Student: What surface of the target does this binder cover?

Tutor: The target is ankyrin from Actinoplanes. Two helices of an 85-residue minibinder lie across several of its loops and the neighboring strands and helices. All structures and effects on binding here are computed estimates, untested by experiment.

Student: The target sequence is: MSRYEIHLTVSAGASDDRLRSWATSHGVKYTRILLDRGDHASQPMLSWLSDGTPASAEADARRTAATLGADGFPVTRLKVEAAAAQAGIHPGLYFEHHVKLLLPAGTDLQVVREVAVRHDAHLSRNARRLRADGVQERFVTQRCRQVGLPAAKSRLSALVDALTGAGWEIAEVEEEWVLIDDNPGLDAGWFV

The starting binder is: SKEEAKKMIEELKRMLKEMREAAENPDTTEEELEEMSEEFSAKLYAFLLVSDPNDPELAKARREIQKAMFSVQPKVEAHVEALAQ

Structure prediction before any mutation:
């Protein structure tokens, strides 16, 4: 029917080797993301695709989370996402946009962060990638609550216009529709 | 607080009932359903920020609300589709 992406965040104390082996054995992708989340410096995450309905994706996520917990990996967050274009009249929980910036060496990151904050967005604390020429690849993540798809697109356009108007190059834009997030408090402090 | 979270659960359940009834009323406009859905999502987000994710009672309530939301969504979509015809 439709394609959903499932993310499970696992307790930060989990052994990297054991969790990576678990992911391989169960055919899911493992990443460990270093994010600025206040008290949460590292977030081991498992992700995979689930085709079906929102209900079947949730069931898939909860079954896998239960297996993880039984195997000694407590799950701290369960998210179910889809491409924003899949949103109907029901907005799910929120929209989330990821904008990849290419920032030249010497860019004043405080200015970038201030632009992001004005648009309900957060500049990643760390570069996704630092290129040999000094260009940083960084994400600006915008979360749009209490709105439907047309309003979320309008907010994204305003953010993009502000970033490009300031002279920064955008390499990638991703628009996500979050249907389920059972612990948004892990990063809610990033979004005013 | 857990008491605040329980009050929000009752509000969320009431909002879902109202959305279901609105989706069954032929006079309900697409804008009205959109507004109700946005208000519900805002309240759900607020509830998730105040509810203890490790409290079994609240975790069960979250799942029940989510399940009920998925039962209402097709009715909303069917109503909107009927309005387009």
């Amino acid at each position: 029917m439709s394609r959903y992406e499932i993310h499970l965040t696992v307790s930060a104390g989990a052994s990297d080797d054991r969790l990576r082996s678990w992911a391989t054995s169960h055919g899911v992708k493992y990443t460990r993301i270093l994010l600025d989340r206040g008290d949460h410096a590292s977030q081991p995450m498992l992700s995979w695709l689930s085709d079906g309905t929102p209900a079947s994706a949730e069931a898939d996520a909860r079954r896998t989370a239960a297996t993880l917990g039984a195997d000694g990996f407590p799950v701290t967050r369960l998210k179910v996402e889809a491409a924003a274009a899949q949103a109907g009249i029901h907005p799910g929980l929120y929209f989330e946009h990821h904008v990849k910036l290419l920032l030249p060496a010497g860019t004043d990151l405080q200015v970038v962060r201030e632009v992001a904050v004005r648009h309900d967005a957060h500049l990643s604390r760390n570069a996704r990638r630092l290129r040999a020429d000094g260009v940083q690849e960084r994400f600006v993540t915008q979360r749009c609550r209490q709105v439907g798809l047309p309003a979320a697109k309008s907010r994204l356009s305003a953010l993009v216009d502000a970033l490009t108007g300031a002279g920064w190059e955008i390499a990638e834009v991703e628009e996500e529709w979050v249907l389920i997030d059972d612990n948004p408090g892990l990063d809610a402090g990033w979004f005013v | 607080s857990k008491e605040e979270a329980k009050k929000m659960i009752e509000e969320l359940k009431r909002m879902l009932k109202e959305m279901r009834e609105a989706a069954e009323n032929p006079d309900t406009t697409e804008e009205e359903l959109e507004e109700m859905s946005e208000e519900f999502s805002a309240k759900l987000y607020a509830f998730l920020l105040v509810s203890d994710p490790n409290d079994p009672e609240l975790a069960k309530a979250r799942r029940e609300i989510q399940k009920a939301m998925f039962s209402v969504q097709p009715k909303v979509e069917a109503h909107v589709e009927a309005l387009a015809q």

Each trial changes the parent, the best binder so far. With serine in place of Phe70, would the complex be more or less stable?

Tutor: Far less stable, by prediction. Phe70, on binder helix 3, rests against target Pro54 and Ile180. Serine gives no reliable pose, probably because it leaves that nonpolar patch uncovered.

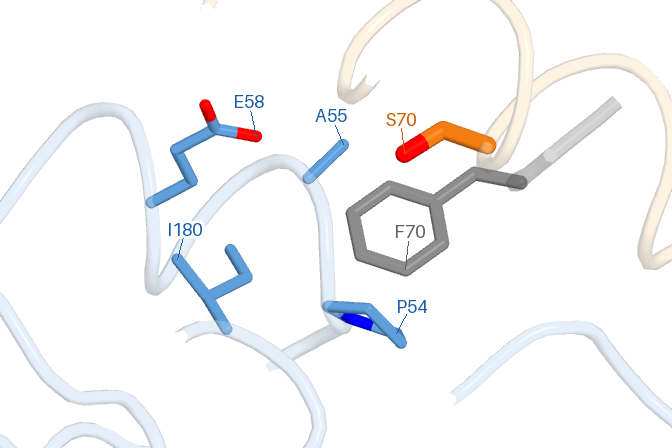
Serine (orange) in place of Phe70 (gray), with target Pro54, Glu58 and Ile180 (blue). The close-ups each come from a single predicted structure, whose polar contacts are dashed; a bond that most other predictions lack is treated as absent in the text.

Student: Would isoleucine in place of Leu49 outcompete the parent?

Tutor: Plausibly not; they are predicted to be evenly matched. Both side chains reach target Pro184 from helix 2, and their similar size and greasiness may make them interchangeable.

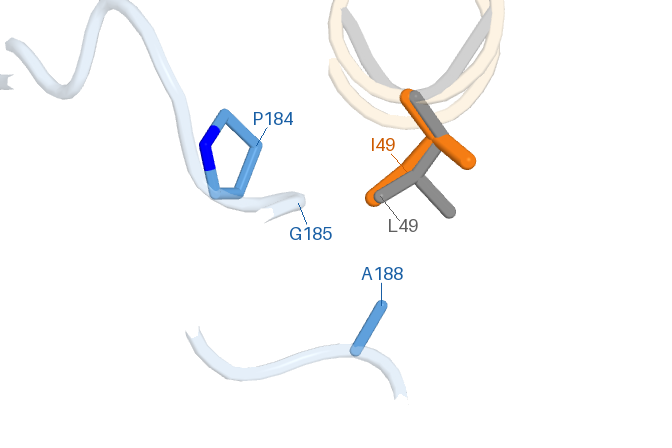
Isoleucine in place of Leu49, with target Pro184, Gly185 and Ala188.

Student: Does tryptophan in place of Tyr45 sacrifice binding strength?

Tutor: Yes, a large loss is predicted. Tyr45, on helix 2, nestles among target Leu93, Tyr94, Arg143, Arg145 and Pro184, hydrogen-bonding to Arg143. Tryptophan finds no convincing fit, perhaps because it is bulkier and lacks the hydroxyl.

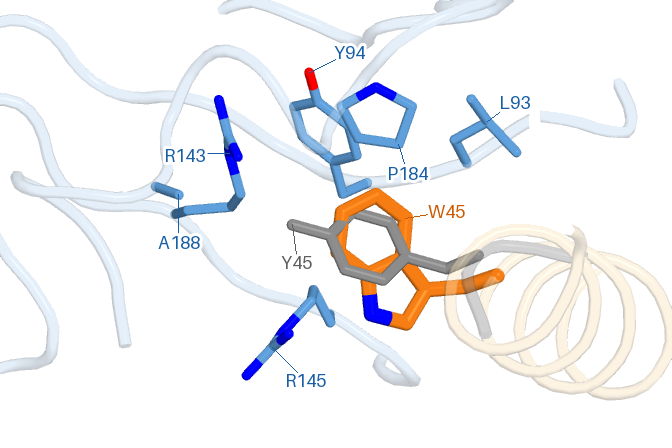
Tryptophan in place of Tyr45, with target Leu93, Tyr94 and Arg143.

Student: What is your best estimate for asparagine in place of Leu49?

Tutor: It greatly weakens predicted binding. The binder has no dependable placement, suggesting that a polar amide cannot replace leucine against target Pro184.

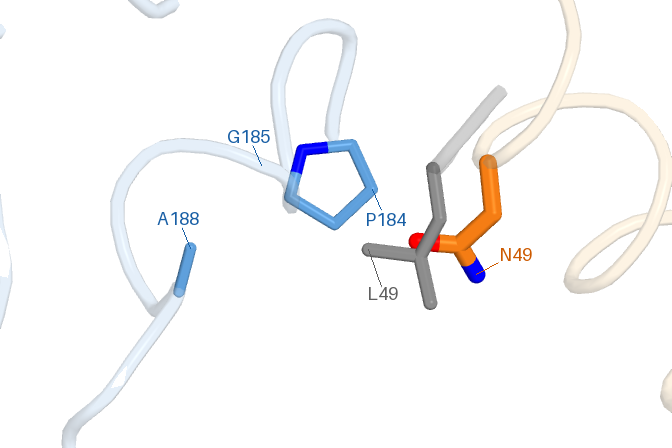
Asparagine in place of Leu49, with target Pro184 and Ala188.

Student: If the binder carried glutamine in place of Tyr45, would binding get stronger?

Tutor: No, it is expected to weaken sharply, with no clear pose. Glutamine can hydrogen-bond, but presumably cannot fill the ring's space between target Leu93, Arg145 and Pro184.

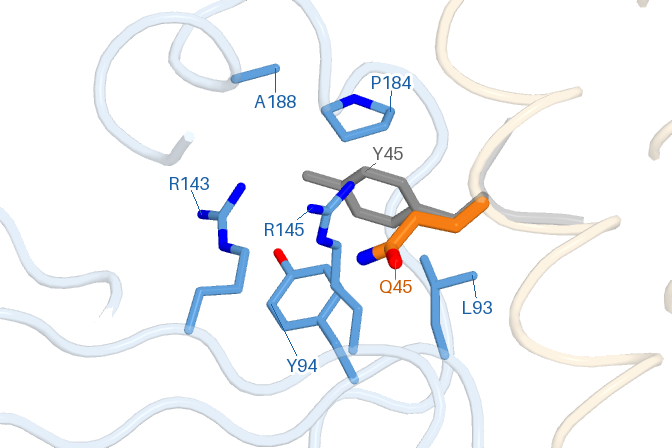
Glutamine in place of Tyr45, overlaid on the parent's pose, with target Leu93, Arg145 and Pro184.

Student: Take glutamine in place of Ser41, isoleucine in place of Leu58, asparagine in place of Arg63 and methionine in place of Phe70. Is the complex more or less stable?

Tutor: Much less stable, as modeled. In the parent, Ser41 hydrogen-bonds to the target's Gly92 backbone, Arg63 meets target Arg62, Phe70 covers its patch, and Leu58 makes no lasting contact. The variant's placement is uncertain, and no single swap can be blamed.

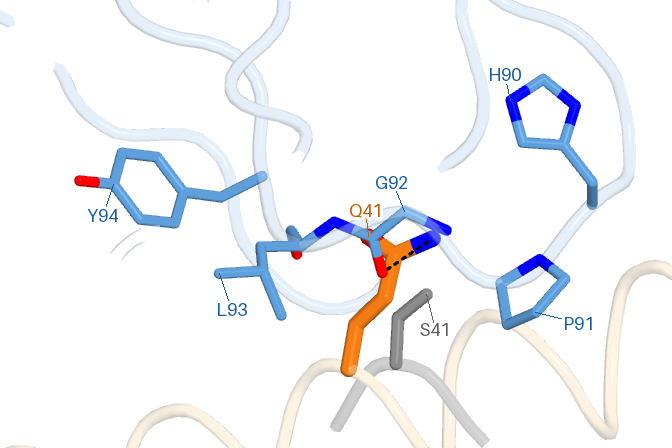
Glutamine in place of Ser41, with target Pro91, Gly92 and Leu93.

Student: Would glutamine in place of both Met19 and Leu49, arginine in place of Leu44 and proline in place of Tyr45 outcompete the parent?

Tutor: No, that variant is predicted to lose badly, without a settled pose. Met19, on helix 1, only grazes target His90, but the other three cover target Leu93 and Pro184 between them. The swaps plausibly spoil that packing, and proline may also distort helix 2.

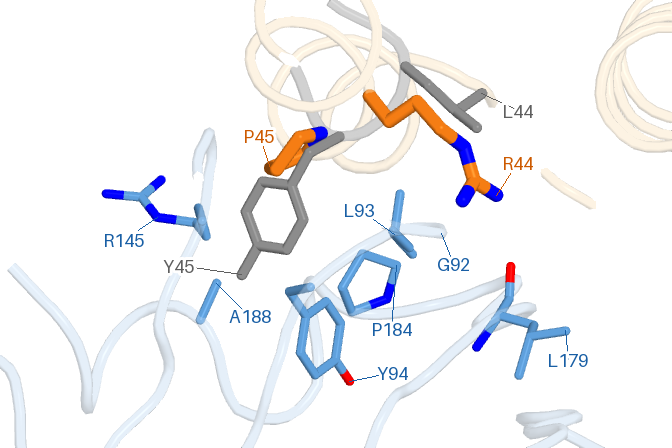
Proline in place of Tyr45 and arginine in place of Leu44, overlaid on the parent's pose, with target Leu93 and Pro184.

Student: Does asparagine in place of Phe70 sacrifice strength?

Tutor: Yes, predicted strength falls. Asparagine hydrogen-bonds to target Glu58 but gives up Pro54 and Ile180. Binder Glu38 also loses target Val147 and Gly148, and binder Tyr45 loses target Leu93. The new bond apparently cannot repay those losses.

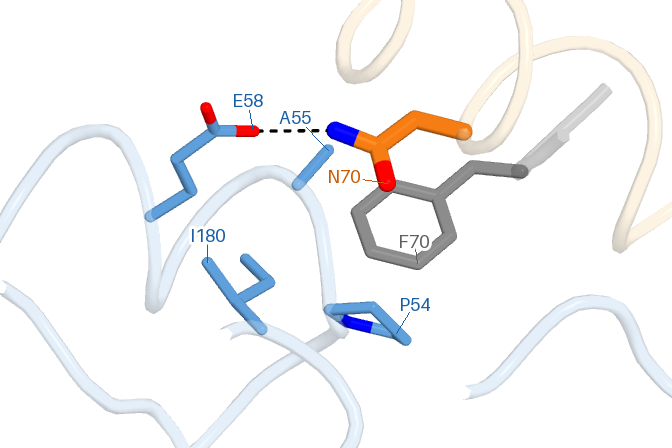
Asparagine in place of Phe70, with target Pro54, Glu58 and Ile180.

Student: What is your estimate for leucine in place of Ser41, phenylalanine in place of both Leu44 and Met69, and lysine in place of Pro53?

Tutor: Computed binding weakens greatly, and no trustworthy pose emerges. In the parent, Ser41 bonds to target Gly92, Leu44 meets target Leu93, Met69 brushes target Leu179, and the loop residue Pro53 touches target Asn183. Larger side chains may crowd the interface, though their effects cannot be separated.

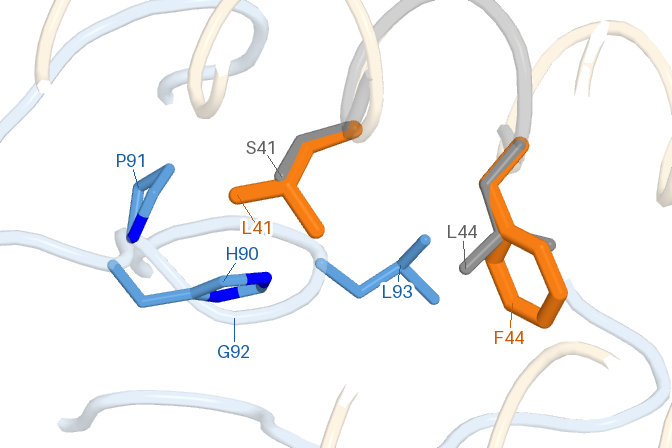
Leucine in place of Ser41 and phenylalanine in place of Leu44, overlaid on the parent's pose, with target Gly92 and Leu93.

Student: With phenylalanine in place of Leu49, would binding get stronger?

Tutor: No, it is predicted to weaken. The ring keeps target Pro184 and adds Gly185 and Ala188, so the contacts alone do not explain the loss. Perhaps a smaller aliphatic shape fits better.

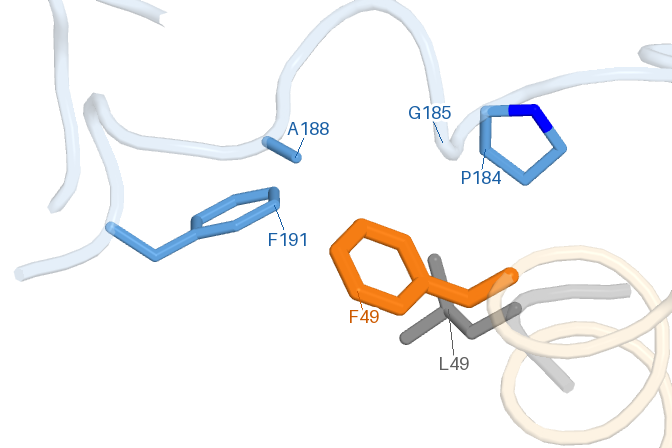
Phenylalanine in place of Leu49, with target Pro184, Gly185 and Ala188.

Student: Would lysine in place of Glu38 make the complex more or less stable?

Tutor: Far more stable, by prediction, and this becomes the parent. Lysine, on helix 2, still lies against target Gln146 and Val147 but loses glutamate's hydrogen bond to the Gly148 backbone. Binder Ser37 gains contact with target His90. Reversing the charge may help this acidic stretch of helix, but the contacts hardly explain so large a gain.

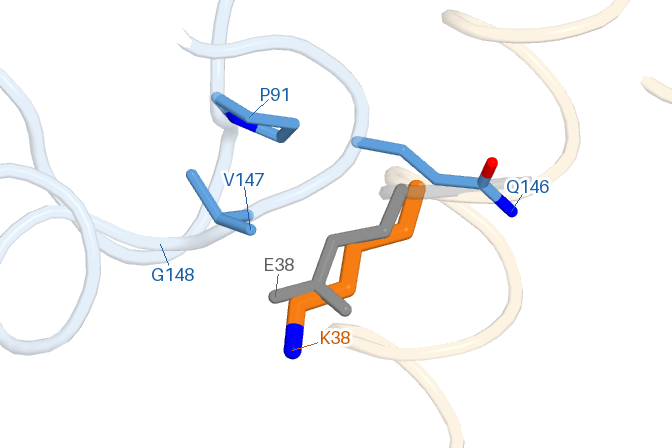
Lysine in place of Glu38, with target Gln146, Val147 and Gly148.

Student: Would serine in place of Ala42, glutamine in place of Leu48, proline in place of Phe70 and glycine in place of Gln73 outcompete this parent?

Tutor: No, it is expected to lose heavily, with no reliable placement. In the parent these positions touch, respectively, target Gln146, Leu93 with Pro184, Pro54 with Ile180, and His90. Lost nonpolar packing could contribute, as could proline and glycine destabilizing helix 3.

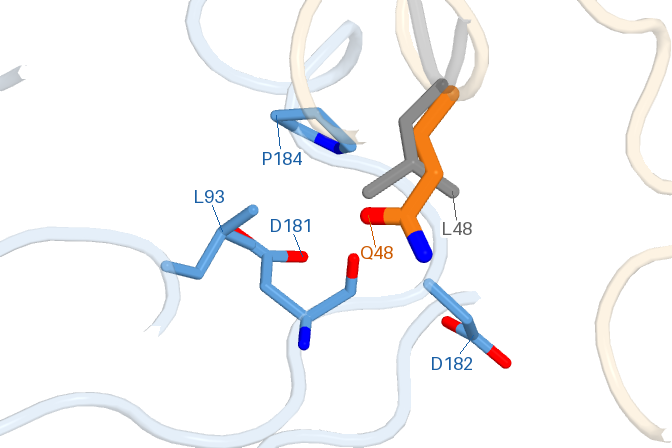
Glutamine in place of Leu48, overlaid on the parent's pose, with target Leu93 and Pro184.

Student: Do serine in place of Leu33 and arginine in place of Gln73 sacrifice strength?

Tutor: Yes, modeled strength drops steeply, and the pose is unresolved. Leu33 only skims target Ile89, so it may mainly support the binder's fold. Gln73 lies against target His90, where a long, charged arginine may fit poorly. Either swap could be responsible.

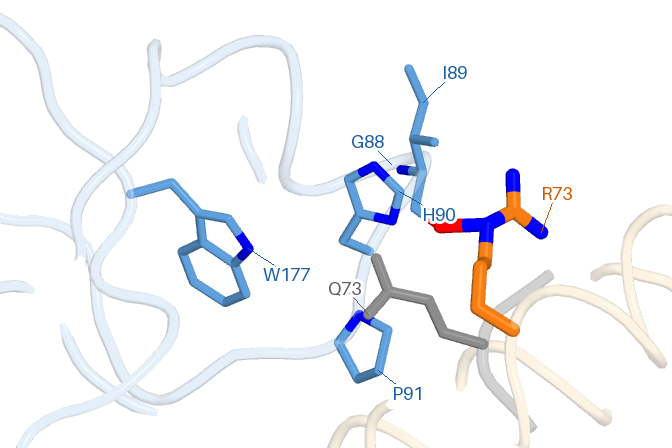
Arginine in place of Gln73, with target Ile89, His90 and Trp177.

Student: Do serine in place of Lys67 and leucine in place of Phe70 strengthen, weaken or preserve binding?

Tutor: They strengthen it, by this prediction, and both carry forward. Lys67 has no steady partner, whereas serine hydrogen-bonds to target Glu58. Leucine keeps target Pro54 and Ile180 covered and also reaches Glu58. Binder Arg62 and Gln66 gain bonds to the backbones of target Asp182 and Asp181, and binder Ser37 meets target Pro91. The pair seems to add polar bonds while retaining nonpolar cover.

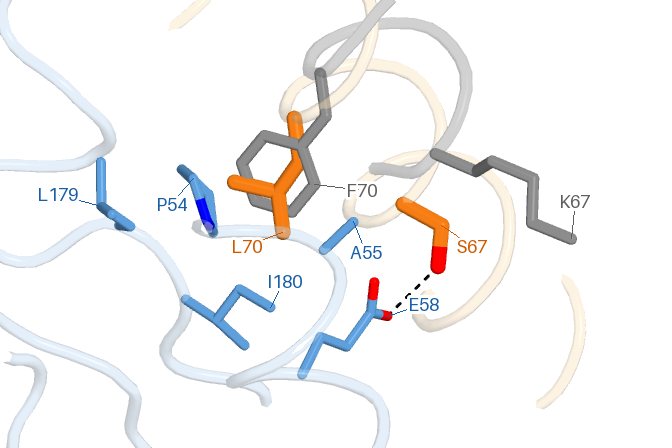
Leucine in place of Phe70 and serine in place of Lys67, with target Pro54, Glu58 and Ile180.

Student: If the binder carried glycine in place of Ala42, asparagine in place of Arg62, alanine in place of Arg63 and methionine in place of Gln73, would binding get stronger?

Tutor: Yes, it is predicted to, and all four are kept. Methionine retains target His90 and adds the hydrophobic Trp177 and Leu179. Ala63 removes a positive charge beside target Arg62, plausibly easing repulsion. Gly42 only brushes target Gln146, and Asn62 loses the bond to target Asp182. Binder Glu34, Leu48 and Met69 gain target Ile89, Asp182 and Gly92 respectively, while binder Val76 leaves Ile89. No swap earns the credit alone.

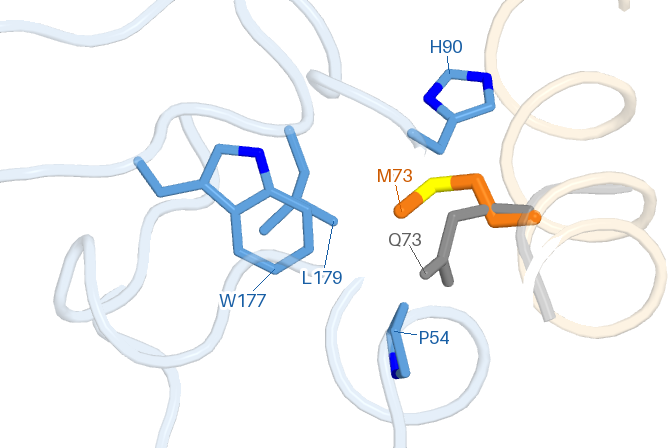
Methionine in place of Gln73, with target His90, Trp177 and Leu179.

Student: Which design is best overall?

Tutor: That one, predicted to bind far better than the start: SKEEAKKMIEELKRMLKEMREAAENPDTTEEELEEMSKEFSGKLYAFLLVSDPNDPELAKANAEIQSAMLSVMPKVEAHVEALAQ

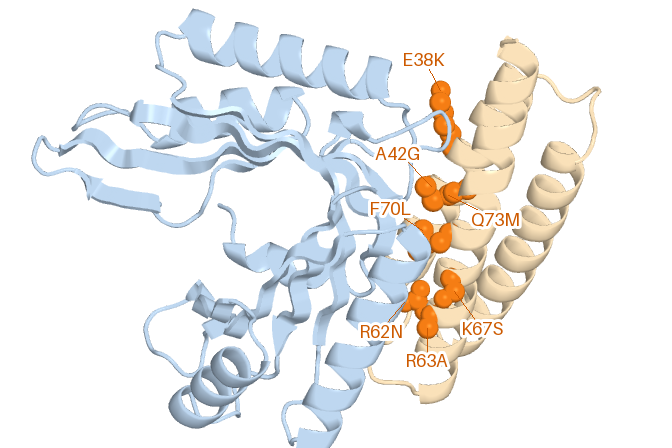
The final complex, with the target pale blue, the binder pale orange and the changed side chains as orange spheres.

Student: What does this target want from a binder?

Tutor: On helix 2, the predictions favor Tyr45 bonded to target Arg143, leucine or isoleucine at 49, and lysine at 38. The best design also retains the small Ser41 and nonpolar Leu44 and Leu48 around target Gly92 and Leu93. On helix 3, they favor a hydrophobic residue at 70 over target Pro54 and Ile180. Leu70 with Ser67, and Met73 with Ala63, are supported only within combinations. They disfavor tryptophan or glutamine at 45, asparagine or phenylalanine at 49, and small polar residues at 70, and they suggest caution with proline in either helix.